Antibody substitutions at a helical surface of FliT

The antibody covered a largely helical surface of the flagellar protein FliT from Pseudomonadota. One helix ran into a short acidic loop, and a later helix presented aromatic and aliphatic side chains, followed by basic ones. All structures and binding effects described here were predicted, and none were measured.

FliT sequence: MSESSLLAELTLLETQLRDLSSAQSFEGLLSLLNAKHDFIHDLDVSIMNDDEKQAFISFSQTHYDVMLSIKAIREETLEELKGRSSAKKKVRQYKGVQNSAG

Starting antibody: VH: QVHLVQSGSELKKPGASVKVSCKASGYDIDFARFKWVRQAPGQGLEWMGWIDVLLGSPAYAQGFTGRFVFSLDTSVDTAFLEISSLKTEDTGIYYCATSKLTPNPDEGVYFYDLEVWGRGTLVTVSS VL: QSVLTQPPSASGTPGQSVNISCSGSSSIIGRGPVYWYQQLPGTAPKLLIYRNTKRPSGVPDRFSGSKSDTSASLAISGLRSEDEADYYCATADYDLNAMLFGGGTKLTVL

Predicted starting complex, target first:
């Protein structure tokens, strides 16, 4: 920790996100992101030194990937609900067509 | 243009409930957080808390942890504030505001959107 | 009582400059950026300054913000009658994950 407080905070937060993502700890990711929302929103690249900017770039890529993963899980859940209803219809319709053709 | 459209004024008696809506229009709310602020007559802005669309978790400021409930209906891009067991001191204007991180698809980094505020919903509680 | 302290009122004449202060602890103002909101009579608050000093598009440069470890200031130069409004400072409390508002300052343009 010979560097700025911001550099340390960004490095730690990115490590936490990576660890929780690797552990597939969805609940942990939600808890961390909720707690850090305002900190993340307040980040201001214009006042960062070069080391802080590099940490920010790495962090922001990790944060974006995690947010997309959470969104994908949410959309898979929604699609699964639609897909169960839709797949029931498709299986019935598809099997009917295959049975007729076959 | 982005708008938050809040439901109309409410006149209620003590003990009743009210549900204020805040609909986002022209705005993809996926990474948005809806914030709620109360302003009693002649008073300043009072922080109530927020609810996050993606994360679904509300947070309430001290003093708002009982009768106040934040919720979402993402099928209609709408946040709600419900106040039960209304008291006369609940009289005020209730504002919603939202901000979000908008992804930058070119670089895998996202930008902040600036806050957008609704015009407020007046809730009057009187005997 | 508000954790962020503002004077309840301020005044100036057209063309004058005025400063509105916002005081807090170093653990609050010293940690997070300060926001300023303008609330014209009968309207919703409008974001005037974010991240201590930055102006959203459409906010004239006669509005400026500054910050130290325990205080922030909104400066308004070239006062105009339409600047008559309530002004609020705000900052995030990262420990509580909450926004803190100052008590507000009523600006009168005489």
């Amino acid at each position: 920790m010979s560097e700025s407080s911001l550099l340390a905070e960004l490095t730690l937060l990115e490590t936490q996100l990576r660890d929780l993502s690797s552990a597939q700890s969805f609940e942990g990711l939600l808890s961390l992101l909720n707690a850090k929302h305002d900190f993340i929103h307040d980040l201001d690249v214009s006042i960062m030194n070069d080391d802080e900017k590099q940490a920010f770039i790495s962090f922001s890529q990790t944060h974006y990937d995690v947010m997309l993963s959470i969104k994908a899980i949410r959309e898979e859940t929604l699609e699964e609900l639609k897909g169960r209803s839709s797949a029931k219809k498709k299986v019935r319709q598809y099997k009917g067509v295959q049975n007729s053709a076959g | 243009q982005v708008h938050l459209v809040q439901s109309g004024s409410e006149l209620k008696k003590p003990g009743a409930s009210v549900k204020v809506s805040c609909k986002a229009s022209g705005y993809d709310i996926d990474f948005a957080r809806f914030k709620w602020v109360r302003q009693a007559p002649g008073q300043g802005l009072e922080w109530m808390g927020w609810i996050d669309v993606l994360l679904g978790s509300p947070a309430y400021a001290q003093g708002f942890t009982g009768r106040f409930v934040f919720s979402l209906d993402t099928s209609v891009d709408t946040a709600f504030l419900e106040i039960s067991s209304l008291k006369t001191e609940d009289t005020g204007i209730y504002y919603c505001a939202t901000s979000k991180l908008t992804p930058n698809p070119d670089e895998g980094v996202y930008f902040y959107d600036l806050e957008v505020w609704g015009r407020g919903t007046l809730v009057t509680v009187s005997s | 009582q508000s954790v962020l302290t503002q004077p309840p009122s301020a005044s100036g004449t057209p063309g004058q400059s005025v400063n509105i202060s916002c005081s807090g602890s170093s653990s609050i103002i010293g940690r997070g950026p300060v926001y300023w909101y303008q609330q014209l009579p009968g309207t919703a608050p409008k974001l005037l300054i974010y991240r201590n000093t930055k102006r959203p598009s459409g906010v004239p440069d006669r509005f400026s913000g500054s910050k130290s470890d325990t205080s922030a200031s909104l400066a308004i130069s070239g006062l105009r009658s339409e600047d008559e409004a309530d002004y609020y400072c705000a900052t995030a409390d990262y420990d509580l994950n909450a926004m803190l508002f100052g008590g507000g300052t009523k600006l009168t343009v005489l």

Residues are numbered sequentially along each chain, not by an antibody convention. At the start, heavy CDR-H1 and CDR-H2 lay against FliT Leu30 to His37 and Met67 to Arg74, CDR-H3 reached between the helices, and the light chain surrounded FliT Asp38 to Ser46. Each mutant was made from the running best, initially this antibody, and compared with it.

Mutant 1. Arginine in place of heavy Tyr112 was predicted to weaken binding. The tyrosine in CDR-H3 had rested against FliT Ile40 and His41 and hydrogen-bonded to the Ile40 backbone. Arginine only grazed His41, and the antibody shifted. A flexible, charged side chain may have suited this partly nonpolar spot poorly, so the substitution was dropped.

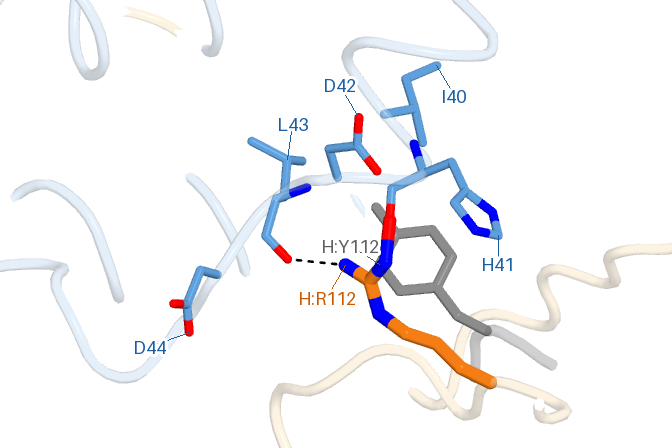
Arginine (orange) in place of heavy Tyr112 (gray), with FliT Ile40 to Asp44 (blue). Dashes in these pictures mark polar contacts in a single prediction; the description keeps to bonds found in a majority of the models.

Mutant 2. With aspartate in place of light Tyr35 and lysine in place of light Tyr94, the antibody was expected to be a weaker binder. Each tyrosine had hydrogen-bonded to FliT Asp42, and Tyr94 had also covered FliT Asp38, Phe39 and Asp42. In the shifted complex, the aspartate had no lasting partner and the lysine merely brushed FliT Asp42 and Asp44. Either change could have been responsible, and neither was kept.

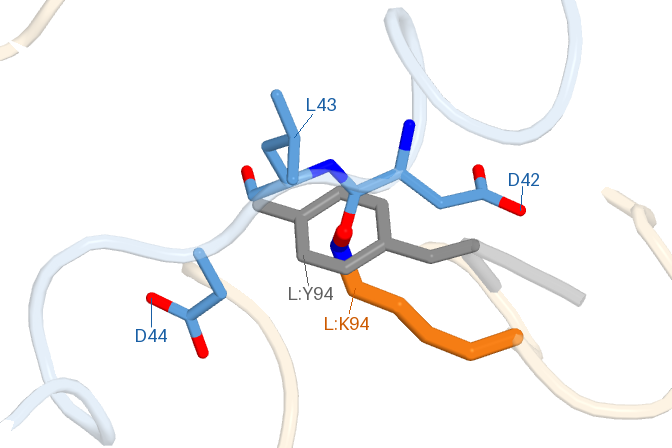
Lysine in place of light Tyr94 near FliT Asp42, Leu43 and Asp44, with the earlier antibody superimposed on the new pose.

Mutant 3. Lysine in place of both heavy Leu54 and heavy Tyr112 was predicted to impair binding severely. Leu54 in CDR-H2 had nestled against FliT Met67, Ile70 and Lys71, and Tyr112 against FliT Ile40 and His41. Positive charge at these partly nonpolar sites may have been costly, but no reliable complex emerged to show the new contacts. The pair was discarded.

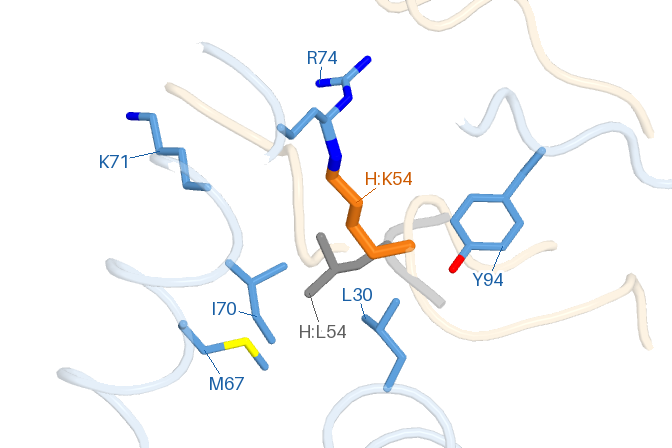
Lysine in place of heavy Leu54, with FliT Leu30, Met67, Ile70, Lys71 and Arg74.

Mutant 4. Proline in place of heavy Val109, together with phenylalanine in place of heavy Tyr112, was predicted to weaken binding. The valine had leaned on FliT Phe56. Proline restricts a loop's backbone, and phenylalanine lacks tyrosine's hydrogen-bonding hydroxyl, but the placement of this mutant was too uncertain to blame either. The starting antibody remained the running best.

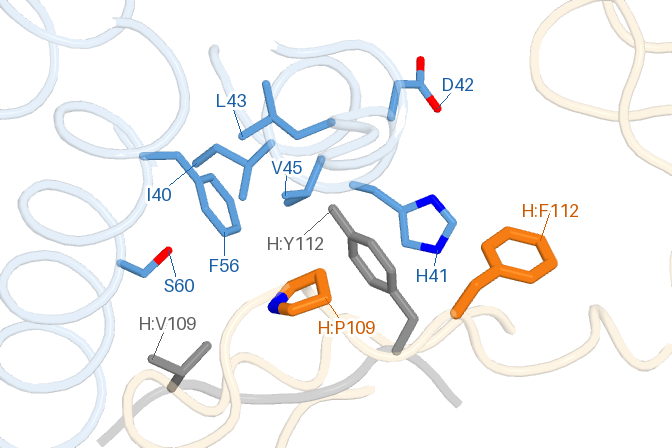
Proline in place of heavy Val109 and phenylalanine in place of heavy Tyr112, with FliT Ile40, His41, Phe56 and Ser60.

Mutant 5. Glycine in place of heavy Ser99 was expected to give a weaker binder. The serine had only skimmed FliT His41, and glycine made no stable contact. The antibody shifted, bringing heavy Phe111 onto FliT His41 and His63 while heavy Tyr110 left FliT Tyr64 and heavy Tyr112 left FliT Ile40. Glycine may have loosened CDR-H3, and it was not retained.

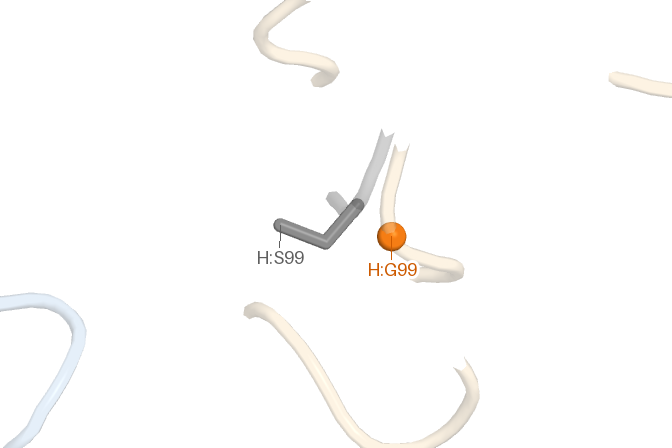
Glycine in place of heavy Ser99, with the earlier antibody superimposed on the new pose and no FliT residue near enough to draw.

Mutant 6. With asparagine in place of light Ala92, the antibody was predicted to bind far more tightly. Alanine in CDR-L3 had scarcely reached FliT Asp42, whereas asparagine hydrogen-bonded to it and lay against FliT Asp38. A neutral amide can donate to a carboxylate without adding charge, which probably suited this acidic patch. Elsewhere, heavy Asp52 engaged FliT His37 and heavy Arg33 met FliT His41, although heavy Tyr112 left FliT Ile40. This became the running best.

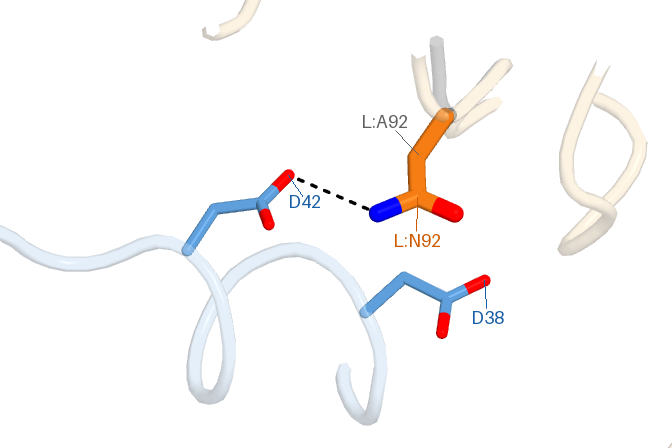
Asparagine in place of light Ala92, with FliT Asp38 and Asp42.

Mutant 7. Histidine in place of both light Pro33 and light Tyr35 was predicted to impair binding. At position 33, histidine preserved proline's contact with FliT Asp42 and added a hydrogen bond to its backbone. At position 35, it hardly reached that aspartate, and the hydrogen bonds from light Tyr35 and Asn92 disappeared. The new bond apparently did not compensate, and the pair was dropped.

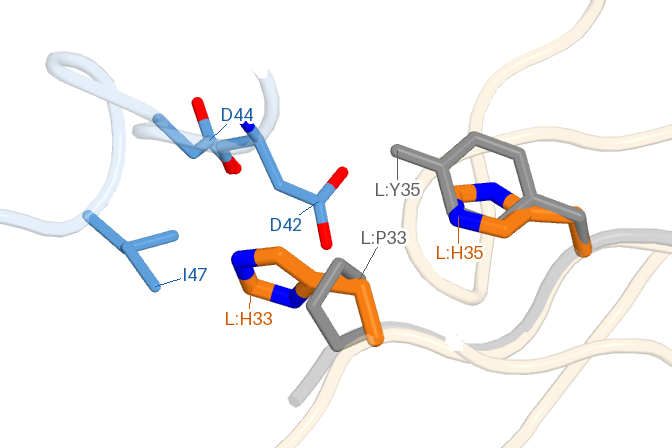
Histidine in place of light Pro33 and Tyr35 near FliT Asp42, Asp44 and Ile47, with the earlier antibody superimposed on the new pose.

Mutant 8. Asparagine in place of heavy Tyr112 left predicted binding about the same. In the running best, the tyrosine was resting only on FliT His41, and asparagine made no persistent contact. The ring was evidently dispensable in this background, so the cost of arginine in mutant 1 may have reflected its charge or the tyrosine's fuller contacts at that stage. Tyrosine stayed.

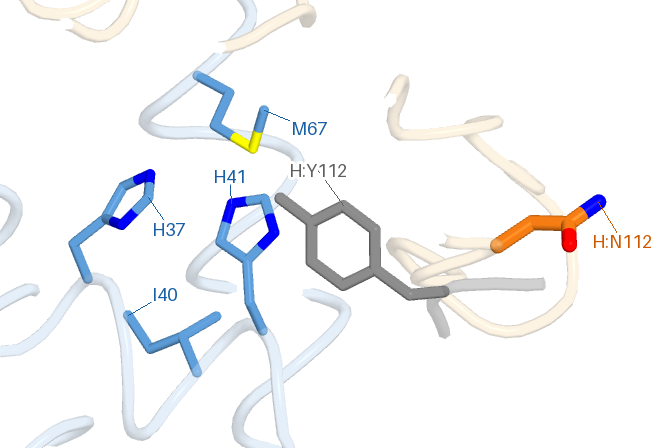
Asparagine in place of heavy Tyr112, with FliT His37, Ile40, His41 and Met67.

Mutant 9. A much weaker binder was expected with aspartate in place of light Tyr94. The tyrosine's packing across FliT Asp38, Phe39 and Asp42 and its hydrogen bond to Asp42 gave way to a glancing contact with Asp38. The antibody shifted and lost hydrogen bonds to FliT Ser46 and the Asn34 backbone. Losing the ring probably mattered, as it may have with lysine here, and negative charge among aspartates likely added repulsion. Tyrosine was retained.

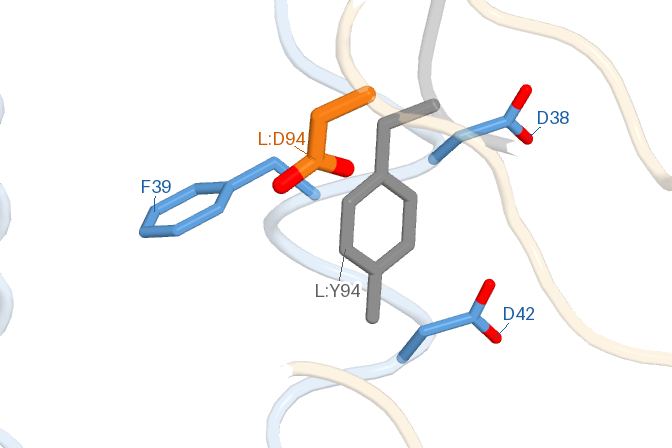
Aspartate in place of light Tyr94, with FliT Asp38, Phe39 and Asp42.

Mutant 10. Glutamine in place of heavy Ser57, combined with threonine in place of light Asn97, was predicted to weaken binding. Glutamine kept serine's hydrogen bond to FliT Asn34. Threonine lost asparagine's bond to the backbone of that residue and only brushed FliT Asp38. This made the light-chain substitution the likelier cause, though it was never tested alone. Neither was carried forward.

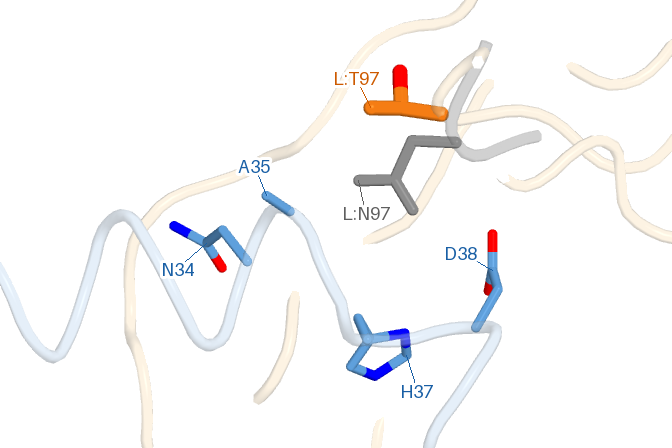
Threonine in place of light Asn97, with FliT Asn34, Ala35, His37 and Asp38.

Mutant 11. With serine in place of heavy Tyr112 and leucine in place of light Asn92, the antibody was predicted to bind far more weakly. Serine lost contact with FliT His41. Leucine lay against FliT Asp38 and Asp42 but could not hydrogen-bond, and in the shifted complex light Tyr35 also lost its bond to Asp42. Since a small polar residue had been tolerated at heavy 112, a nonpolar side chain against carboxylates was the stronger suspect. The pair was rejected.

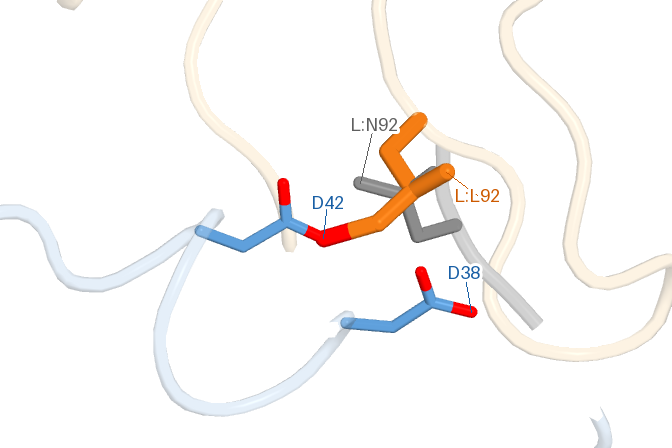
Leucine in place of light Asn92, with FliT Asp38 and Asp42.

Mutant 12. Methionine in place of heavy Ser57 made little difference to predicted binding. It exchanged the hydrogen bond to FliT Asn34 for packing against FliT Leu30 and Asn34, and heavy Leu55 also settled onto Leu30. Nonpolar contact seemed to offset the lost bond, and the running best stood.

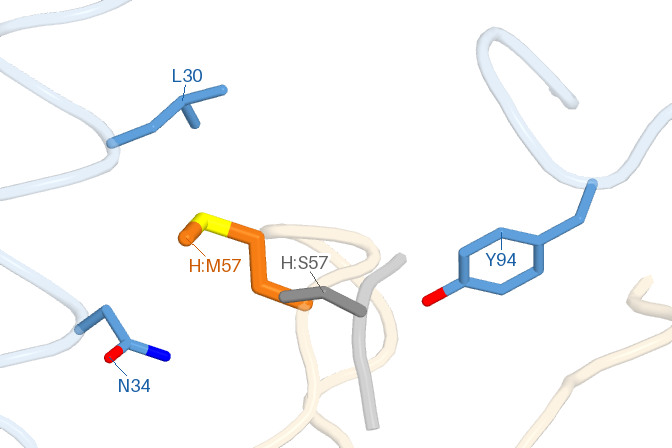
Methionine in place of heavy Ser57, with FliT Leu30, Asn34 and Tyr94.

Mutant 13. Glycine in place of heavy Phe31 and asparagine in place of heavy Leu54 were together expected to leave binding roughly unchanged. Glycine gave up the ring's contacts with FliT Tyr64, Met67, Leu68 and Lys71. Asparagine kept leucine's contact with FliT Met67 but lost Ile70, Lys71 and a backbone hydrogen bond to Arg74. The contacts did not explain why such losses cost so little. The pair was not adopted.

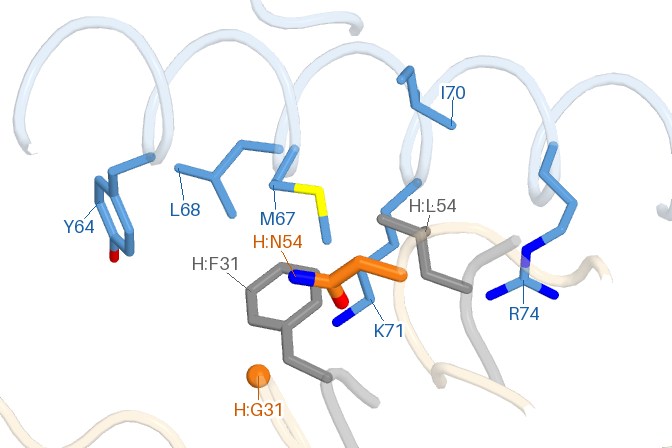
Glycine in place of heavy Phe31 and asparagine in place of heavy Leu54, with FliT Tyr64, Met67, Leu68, Ile70, Lys71 and Arg74.

Mutant 14. Threonine in place of heavy Ser99, with leucine in place of heavy Glu107, was predicted to strengthen binding. Threonine grazed FliT His37 as well as His41, and leucine lightly touched FliT Val45, where glutamate had had no stable partner. Heavy Arg33 traded interactions with FliT His37, Asp38 and His41 for a hydrogen bond to Asn34, which the heavy Leu55 backbone also engaged. Branched threonine may have steadied CDR-H3, or removing a negative charge may have helped near an acidic surface. Their effects could not be separated, and both entered the running best.

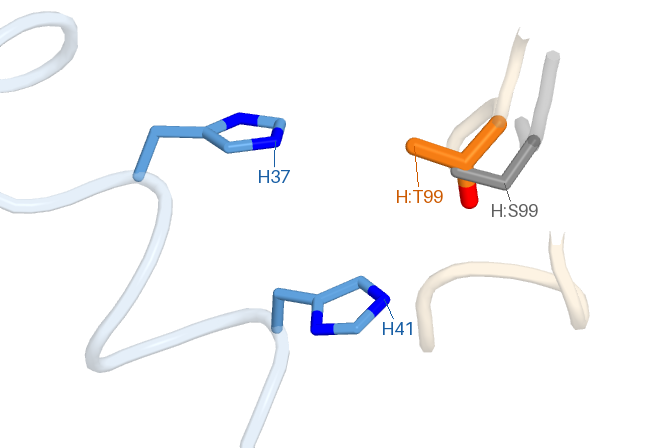
Threonine in place of heavy Ser99, with FliT His37 and His41.

Mutant 15. Predicted binding hardly changed with threonine in place of heavy Pro58. Neither side chain held a contact with FliT. Nearby, a hydrogen bond to FliT Asn34 passed from the heavy Leu55 backbone to heavy Ser57, and some packing on FliT His41 and His63 was lost. Proline stayed.

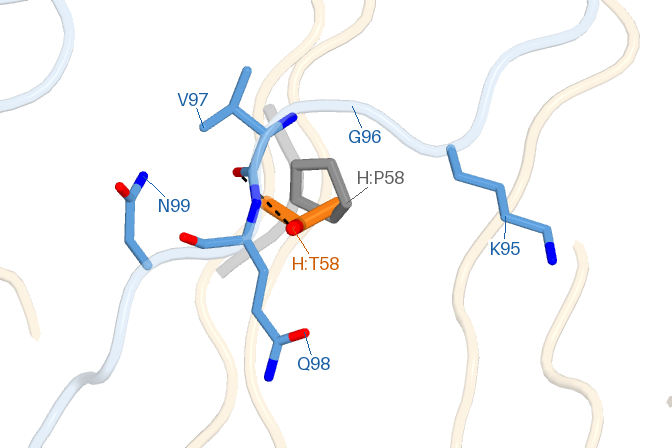
Threonine in place of heavy Pro58 near FliT Lys95 to Asn99, with the earlier antibody superimposed on the new pose.

Mutant 16. Alanine in place of heavy Glu115 was predicted to impair binding. Neither residue made lasting contact with the target. Light Arg31 gained a salt bridge to FliT Glu9, but packing on FliT Ala35, His41 and His63 was lost elsewhere. The glutamate may have supported CDR-H3 indirectly, and it was retained.

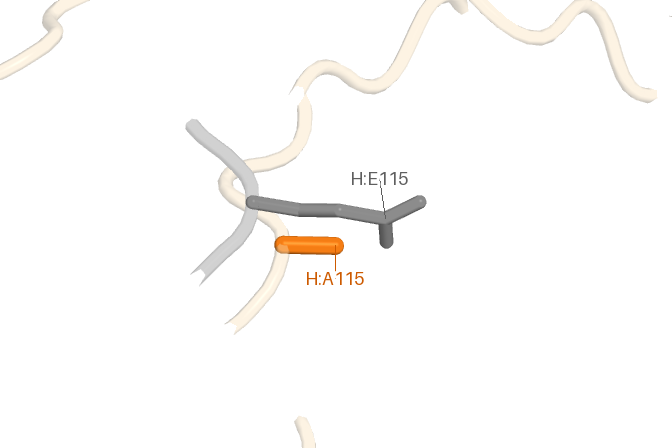
Alanine in place of heavy Glu115, with no FliT residue near enough to draw.

The best design overall was mutant 14, carrying light Asn92, heavy Thr99 and heavy Leu107. Its interface was modelled with confidence, and it was predicted to bind far more tightly than the starting antibody.

Final antibody: VH: QVHLVQSGSELKKPGASVKVSCKASGYDIDFARFKWVRQAPGQGLEWMGWIDVLLGSPAYAQGFTGRFVFSLDTSVDTAFLEISSLKTEDTGIYYCATTKLTPNPDLGVYFYDLEVWGRGTLVTVSS VL: QSVLTQPPSASGTPGQSVNISCSGSSSIIGRGPVYWYQQLPGTAPKLLIYRNTKRPSGVPDRFSGSKSDTSASLAISGLRSEDEADYYCATNDYDLNAMLFGGGTKLTVL

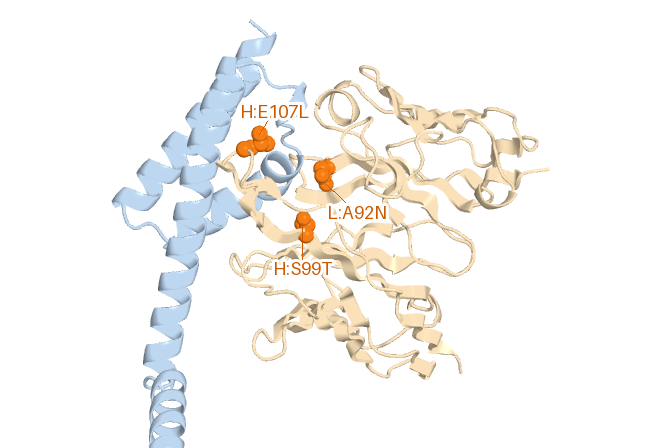
The final complex, with FliT pale blue, the antibody pale orange and the substituted side chains as orange spheres.

Above all, the predictions favored neutral hydrogen-bond donors around FliT Asp38 and Asp42: an amide at light 92, an aromatic ring with a hydroxyl at light 94 and, on evidence from paired substitutions, tyrosine at light 35. Light Arg51 and Lys54 held the adjoining FliT loop, though they were never varied. In CDR-H3, the predictions favored threonine at 99 paired with leucine at 107, and keeping Glu115. Heavy 57 accepted polar or nonpolar contact, while heavy Phe31, Leu54 and Tyr112 could be replaced by certain small, neutral residues at little predicted cost despite their packing. The predictions argued against aspartate at light 94, glycine at heavy 99, positive charge at heavy 112 and, less directly, a nonpolar side chain at light 92.